The starting design is an 82-residue minibinder that lays two helices against the electron transfer subunit of dihydroorotate dehydrogenase B (NAD(+)) from the Cyanobacteriota/Melainabacteria group.

Target: MQEKCRILDHQKVAPFHFKITLVSKYISSHAEPGQFVNVRCSQDYDPLLRRPLGVHNVNPEEEIFELLYEIVGKGTELLSKHQVGQEIDILGPLGNGFDINKDKKVAILVAGGMGVAPLLYLAKFLRSTIHDPRSIHILIGTKTKELILAEKEFKTLTDNVIVSTDDGSYGKKGFVSDVLLETLDPRTIDASATIYACGPKPMLKAIAEIAFQKKIDCQVSMEARMACGIGTCLGCVINTTKGYQKVCDDGPVFDAKEIVWTS

Starting design: NEREREIEERENKLQDLMGRLQAAMEEKAELEQLLAEVQNQGGDQELIMMVQIIIAGVEMIMIEMMQIMMDLMEEIAELRAQ

This is the structural model for those sequences.
Amino acid sequence: MQEKCRILDHQKVAPFHFKITLVSKYISSHAEPGQFVNVRCSQDYDPLLRRPLGVHNVNPEEEIFELLYEIVGKGTELLSKHQVGQEIDILGPLGNGFDINKDKKVAILVAGGMGVAPLLYLAKFLRSTIHDPRSIHILIGTKTKELILAEKEFKTLTDNVIVSTDDGSYGKKGFVSDVLLETLDPRTIDASATIYACGPKPMLKAIAEIAFQKKIDCQVSMEARMACGIGTCLGCVINTTKGYQKVCDDGPVFDAKEIVWTS
Amino acid sequence: NEREREIEERENKLQDLMGRLQAAMEEKAELEQLLAEVQNQGGDQELIMMVQIIIAGVEMIMIEMMQIMMDLMEEIAELRAQ
């Protein structure tokens, strides 16, 4: 569905990172965790200035949804200059979200950098189906303390939030994949768990390898690879065991075993 | 002080974008290799066109990153000149 959404709030939440709150009855009611929207970043019609952004949070009762984004080019720079009260042309919800298996009792969410964006909504959704908050684990990895996003929001859902920073400026020093290995205790975590990961490709490859070795179900969001500014999602393809697939048509969420990790 | 923080934030962003640009160049090289393989196998013309459009999309993103990197370099130079 395409609609113009009013901006209710737009805040810088870290250097070059913004959170925007938008009014939409349709998106707030129909978006599923792991889905995205296409955002027109310019007042003029220009298909090259549309950006896919994952749905970060919804509140259907207030008819709002949130997007979290980073300035990575001209489109997201222009988006960051929009002010409260303005309207943005939004197309969505789009894509195939996370597949929630009701038989799984433990959820482990692994976010690298902007990978927190779709995973907050997933965590909120899982809290409605997994009533023990101790069965939900949130692992967040960033380069530095200043780039940590959504930690407070995740902590409202569970106490099991662990942050790692590459430079050790906050939480544990090192890669979030090492934190995942520490979290996967074979005596307490088994085939009843699902790993949900979103972040840079090297991180997703590492998480998928761990999940494969431990025989734990794993879904990955390839959201960071969506570069479709034309509205047809022609700028992102991945190699899978089923052949080459378009990220915004066939994903952004995939079973990690189906991805052919080449580099 | 705040000026030093603003410079550091922009330098960190510049370093991050340089890494992303390198990753995009590597992705483009992989797609160019895929295109050559599809063409050598007598590949489907629709698949060839799809890969070409994706390469163009990656090139466009690289250009957008380079534009903001140039803006950041100018901003750093201005902050240092104060």
């Amino acid at each position: 569905m395409q609609e113009k959404c009013r901006i209710l709030d737009h805040q810088k939440v870290a250097p070059f990172h913004f959170k925007i709150t938008l009014v939409s009855k349709y998106i707030s009611s129909h978006a599923e965790p792991g889905q995205f929207v296409n955002v027109r970043c310019s007042q003029d019609y220009d298909p090259l200035l549309r950006r896919p952004l994952g749905v970060h949070n919804v509140n259907p009762e207030e008819e709002i949804f949130e997007l979290l984004y980073e300035i990575v080019g001209k489109g997201t720079e222009l988006l960051s200059k929009h002010q409260v009260g303005q309207e943005i042309d939004i197309l969505g919800p789009l894509g195939n979200g996370f597949d929630i298996n009701k038989d799984k009792k433990v959820a482990i969410l692994v976010a690298g950098g902007m990978g927190v964006a779709p995973l907050l909504y997933l965590a909120k959704f899982l809290r409605s189906t997994i009533h023990d908050p101790r069965s939900i684990h949130i692992l967040i990895g960033t380069k530095t303390k200043e780039l940590i996003l959504a930690e407070k929001e995740f902590k409202t859902l569970t106490d099991n939030v662990i942050v790692s920073t590459d430079d050790g400026s906050y939480g544990k020093k090192g890669f979030v994949s090492d934190v995942l290995l520490e979290t996967l205790d074979p005596r307490t975590i088994d085939a009843s768990a699902t790993i949900y990961a979103c972040g840079p490709k090297p991180m997703l490859k590492a998480i998928a390898e761990i999940a494969f070795q431990k025989k734990i179900d794993c879904q990955v969001s390839m959201e960071a690879r969506m570069a479709c500014g034309i509205g047809t999602c022609l700028g992102c393809v991945i190699n899978t065991t089923k052949g080459y697939q378009k990220v915004c048509d066939d994903g952004p969420v995939f079973d990690a075993k189906e991805i052919v990790w080449t580099s | 002080n705040e000026r030093e923080r603003e410079i550091e934030e922009r330098e960190n962003k510049l370093q991050d974008l340089m890494g992303r640009l390198q990753a995009a160049m590597e992705e483009k090289a992989e797609l160019e290799q895929l295109l050559a393989e599809v063409q050598n196998q007598g590949g489907d013309q629709e698949l060839i066109m799809m890969v070409q459009i994706i390469i163009a999309g990656v090139e466009m993103i690289m250009i957008e990153m380079m534009q903001i990197m140039m803006d950041l370099m100018e901003e750093i130079a201005e902050l240092r000149a104060q």

All structures and outcomes here are computed from models of the interface, not measured.

On helix 1, binder K13 and R20 form salt bridges with target E70, D16 with target K143, and E27 with target R225. On helix 2, binder E64 pairs with target R51, while M50, I54, M60, I68 and L72 supply packing. Each variant is compared with the baseline, the best design so far.

What does M50I do on helix 2? It is predicted to impair binding severely. Methionine rests against target K246, and with isoleucine the binder has no reliable placement. Branching near the backbone may fit poorly here.

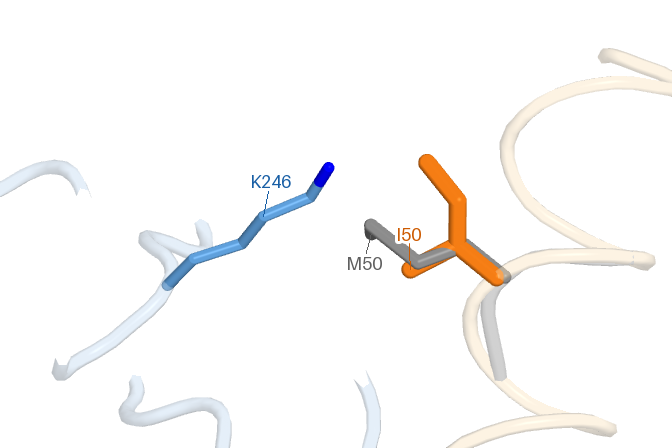
M50I is overlaid on the baseline pose near target K246, with the old side chain gray, the new orange and the target blue. Each close-up shows one of several predicted models, with close polar atoms joined by dashes; the discussion ignores those that don't recur across predictions.

How does the larger side chain of L72W fare? Predicted binding falls sharply. The helix 2 leucine packs against target F16, whereas the variant has no dependable pose, perhaps because tryptophan needs too much room.

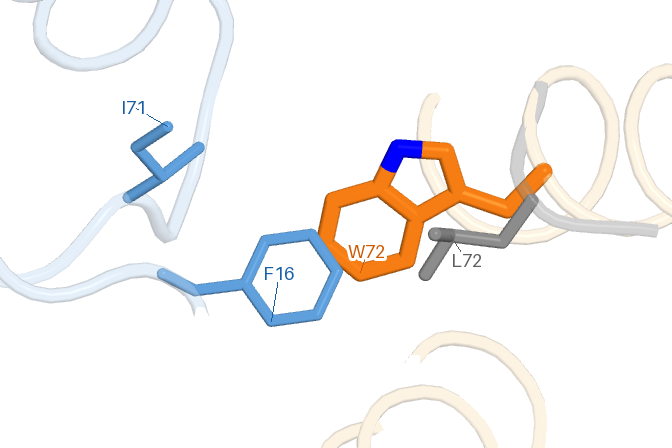
L72W is shown with target F16 and I71.

What follows from reversing a helix 1 charge with E27K? The replacement is predicted to impair binding greatly. Glutamate pairs with target R225, which would probably repel lysine, and the variant cannot be placed with confidence.

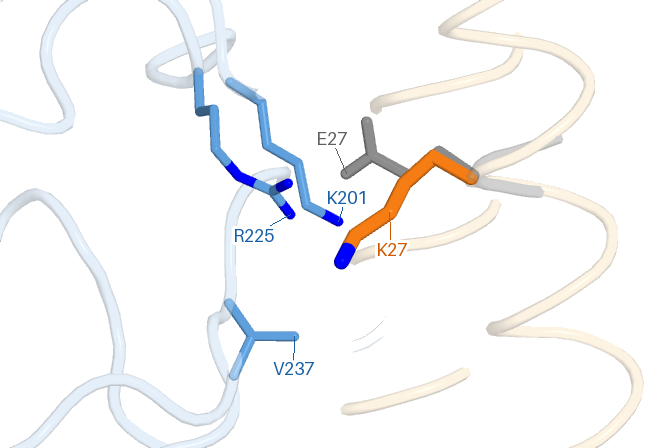
E27K is overlaid on the baseline pose beside target K201, R225 and V237.

And removing a nearby charge with E30Q? Modelled binding is far worse. Glutamate only grazes target K201, T262 and S263, so its contacts do not explain why the pose becomes uncertain.

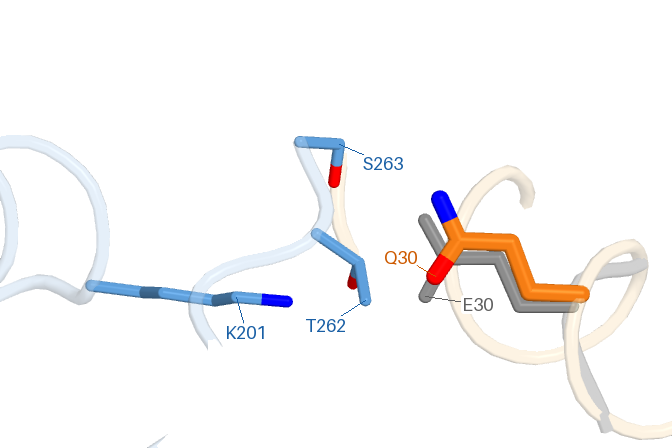
E30Q is superimposed on the baseline pose with target K201, T262 and S263.

What happens when K13V shortens a helix 1 side chain? It is predicted to impair binding heavily. Lysine packs against target F16, pairs with target E70 and hydrogen bonds to the backbone of target I71. Valine's side chain can make neither polar contact, which may be why no convincing pose emerges.

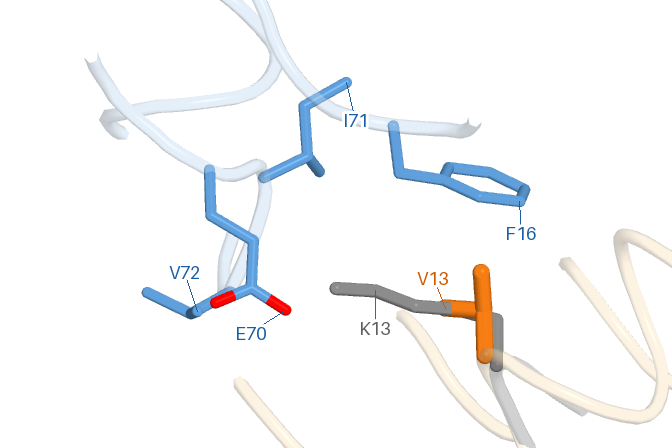
K13V is overlaid on the baseline pose among target F16, E70, I71 and V72.

Does an extra carbon, in K13I, make a difference? This too is predicted to impair binding severely. Placement is again unreliable, suggesting that hydrocarbon cannot stand in for lysine's charged tip.

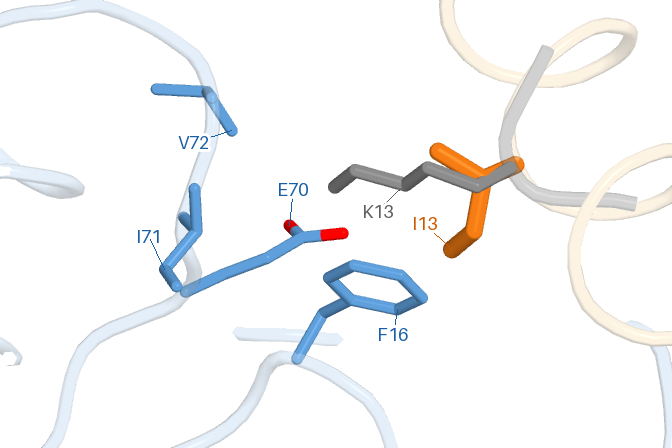
K13I appears with target F16, E70, I71 and V72.

What of M65G, which removes a helix 2 side chain? Predicted binding drops steeply, with no trustworthy pose. Methionine merely brushes target V72, so the cause may be glycine's tendency to destabilize helices.

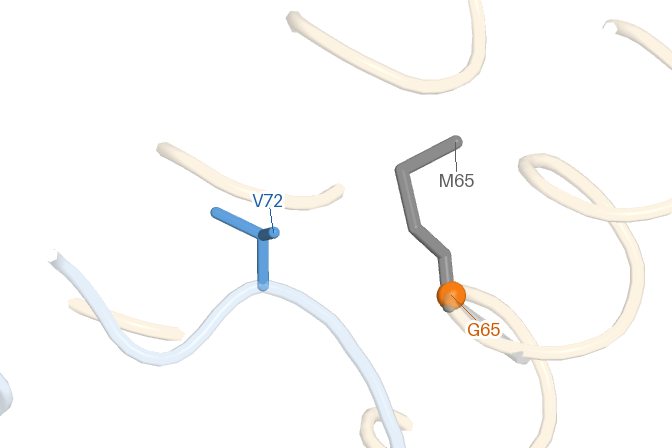
M65G is superimposed on the baseline pose near target V72.

How does Q67I, on the same helix, compare? It is predicted to impair binding greatly. Glutamine has no consistent target partner, so the contacts leave the variant's uncertain placement unexplained.

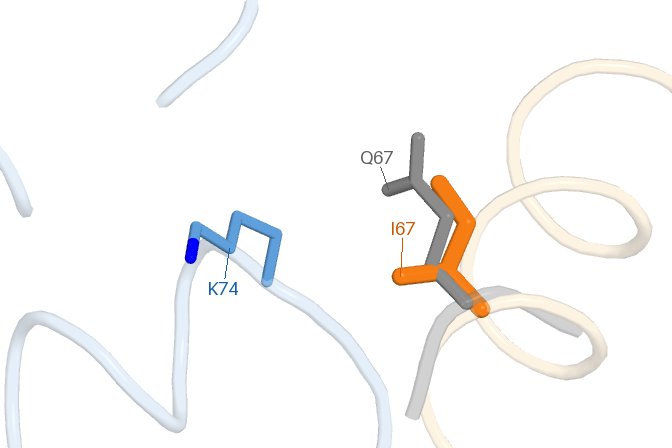
Q67I is overlaid on the baseline pose beside target K74.

What does an acid on helix 2, I53E, bring? It is predicted to improve binding and enters the baseline. Isoleucine scarcely reaches target L234, while glutamate packs against it and forms a salt bridge with target K246. Its carbon stem and charged tip appear to suit this mixed surface.

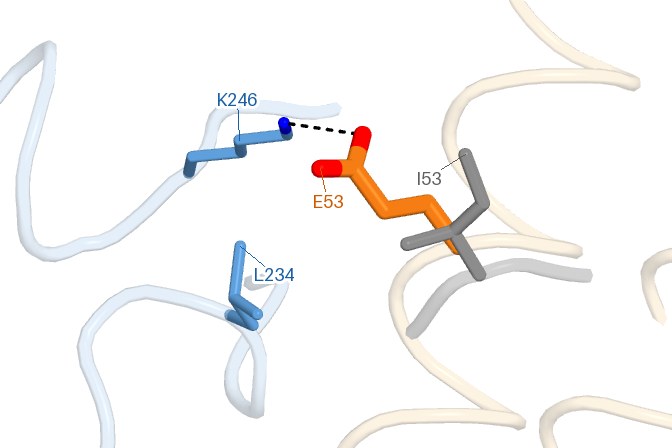
I53E is shown with target L234 and K246.

What about another acid one turn away, M50E? Predicted binding is about the same, so the baseline keeps M50. Methionine now packs against target Y244 and K246; glutamate loses the former contact but keeps the latter and adds a salt bridge there. The gain may offset the loss.

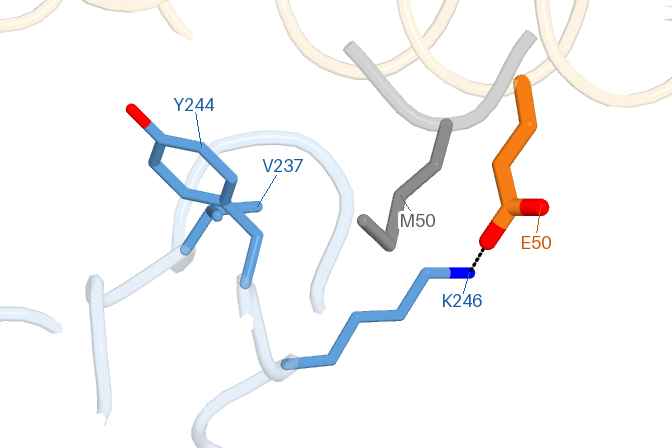
M50E appears beside target V237, Y244 and K246.

Back on helix 1, what is the effect of R20W? It is predicted to impair binding severely. Arginine pairs with target E70, packs against target C228 and hydrogen bonds to that cysteine's backbone. Bulky, neutral tryptophan probably cannot reproduce this arrangement, and no reliable pose results.

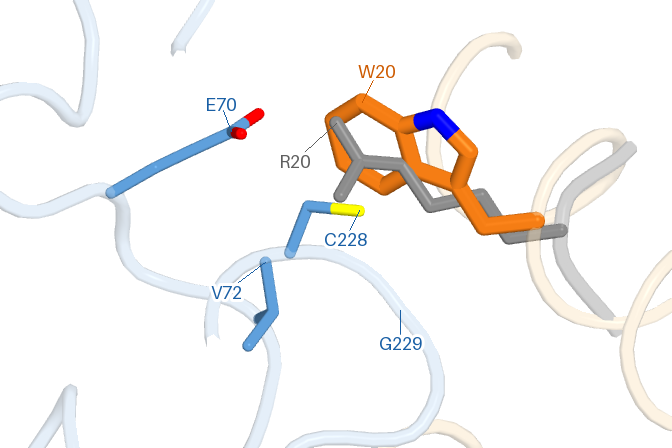
R20W is overlaid on the baseline pose with target E70, V72, C228 and G229.

How does I61D fare in the middle of helix 2? It is predicted to improve binding and is carried forward with E53. Both side chains pack against target I230, and binder M60 loses its contact with target L48, so the contacts do not explain the gain.

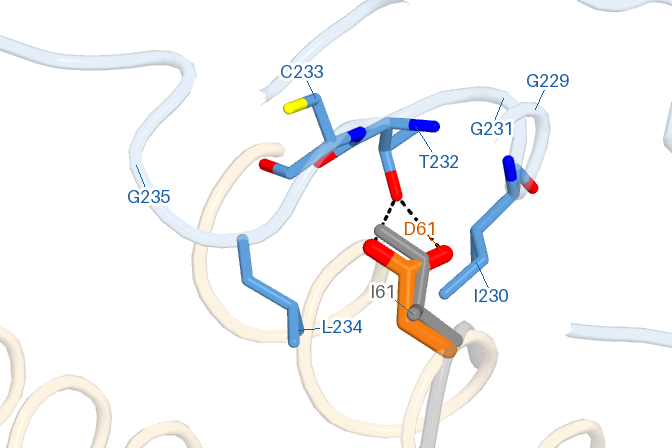
I61D is shown along the target stretch from G229 to G235.

What comes of the helix 1 charge reversal D16K? The replacement is predicted to impair binding. Aspartate lies near the like charge of target E70 but pairs with target K143, whereas lysine pairs with E70 instead. The original bridge may be worth more, since binder K13 and R20 already serve that glutamate.

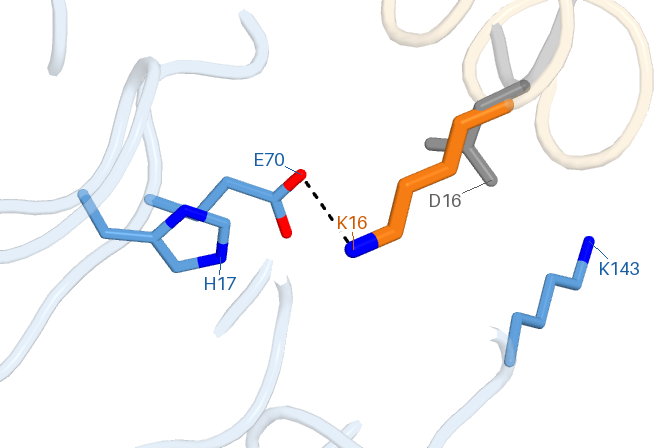
D16K appears with target H17, E70 and K143.

And a small polar side chain on helix 2, I54S? It is predicted to improve binding, joining E53 and D61 in the baseline. Isoleucine packs against target V237, while serine hydrogen bonds to the backbone of target G235. An available backbone group in this loop plausibly favors a hydroxyl.

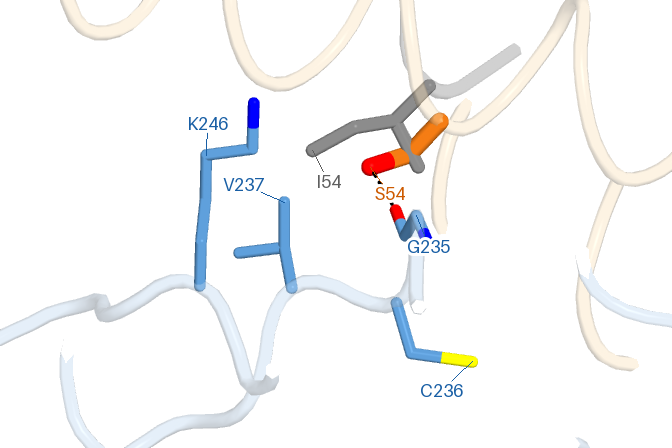
I54S is shown with target G235, C236, V237 and K246.

What does E9I do near the start of helix 1? It leaves predicted binding essentially unchanged, and E9 stays. Glutamate packs against target P15, and isoleucine also reaches target F16, without evident benefit.

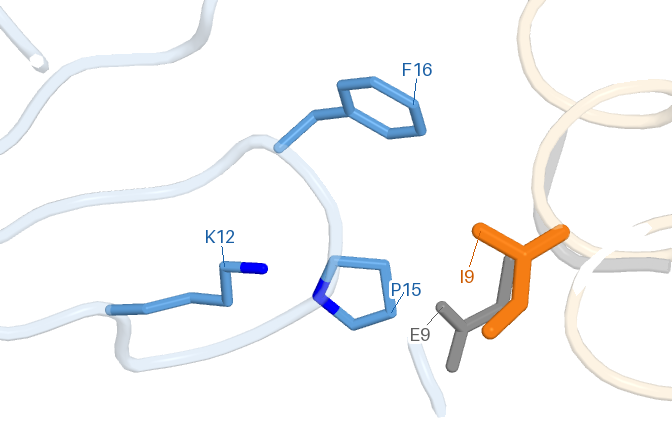
E9I appears beside target K12, P15 and F16.

How does helix 1 take a proline, E30P? Modelled binding holds about level, and the baseline stands. Neither residue steadily touches the target, though binder S54 gains packing against target V237. Proline usually strains helices, and the contacts do not explain why it is tolerated when E30Q, on an earlier baseline, is not.

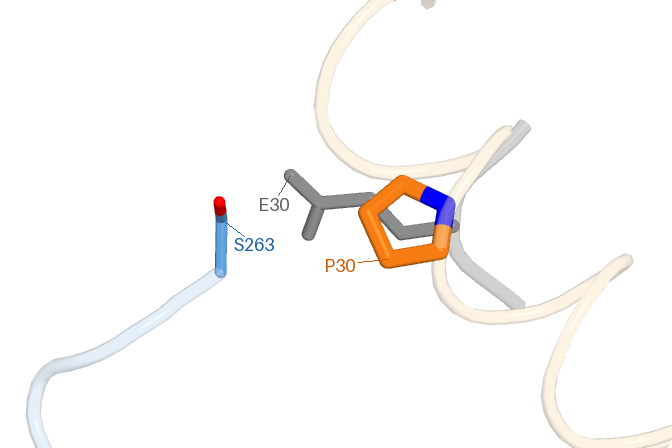
E30P is shown near target S263.

What does an aromatic ring offer in K13Y? It is predicted to impair binding. Tyrosine keeps the packing against target F16 and the hydrogen bond to the backbone of target I71, and binder S54 gains one to the backbone of target V237. The salt bridge to target E70 disappears, however, so missing charge is a plausible cost in all three replacements of binder K13.

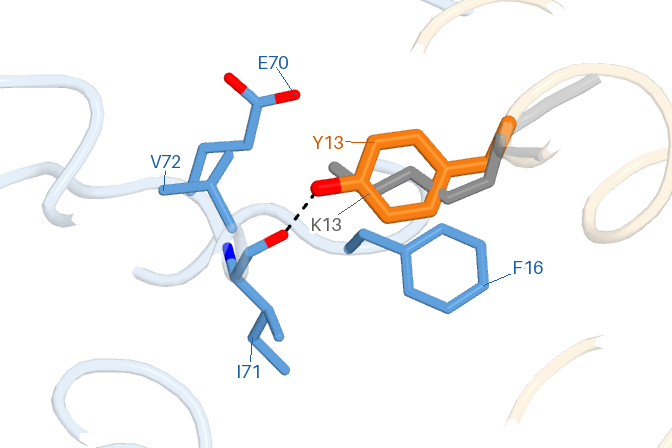
K13Y appears among target F16, E70, I71 and V72.

The best design overall carries I53E, I61D and I54S, and is predicted to bind far better than the start, with a confidently modelled interface.

Final design: NEREREIEERENKLQDLMGRLQAAMEEKAELEQLLAEVQNQGGDQELIMMVQESIAGVEMDMIEMMQIMMDLMEEIAELRAQ

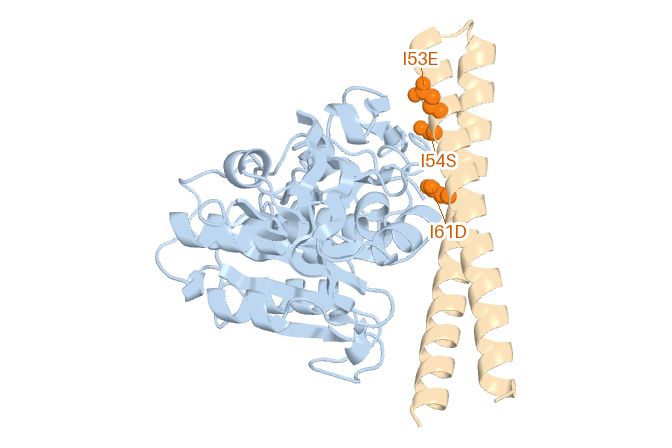
The final complex shows the target in pale blue and the binder in pale orange, with the replaced side chains as orange spheres.

On helix 1, the predictions favor complementary charges: positive K13 and R20 facing target E70, and acidic D16 and E27 facing target K143 and R225. On helix 2, they favor acidic E53 beside target K246, a small hydroxyl at S54 for the backbone of target G235, and aspartate over isoleucine at position 61. Binder E64, never varied, pairs with target R51 and hydrogen bonds to the backbone of target K74 and G75.

Packing surrounds these polar contacts, with binder L34 and L47 against target Y244, M50 against target V237 and K246, I68 against target G73 and E77, and L72 against target F16. The predictions disfavor reversing or removing the paired helix 1 charges, tryptophan at binder position 20 or 72, and isoleucine at 50. They also urge caution with residues that make little contact, since E30Q, M65G and Q67I are all costly in the starting design.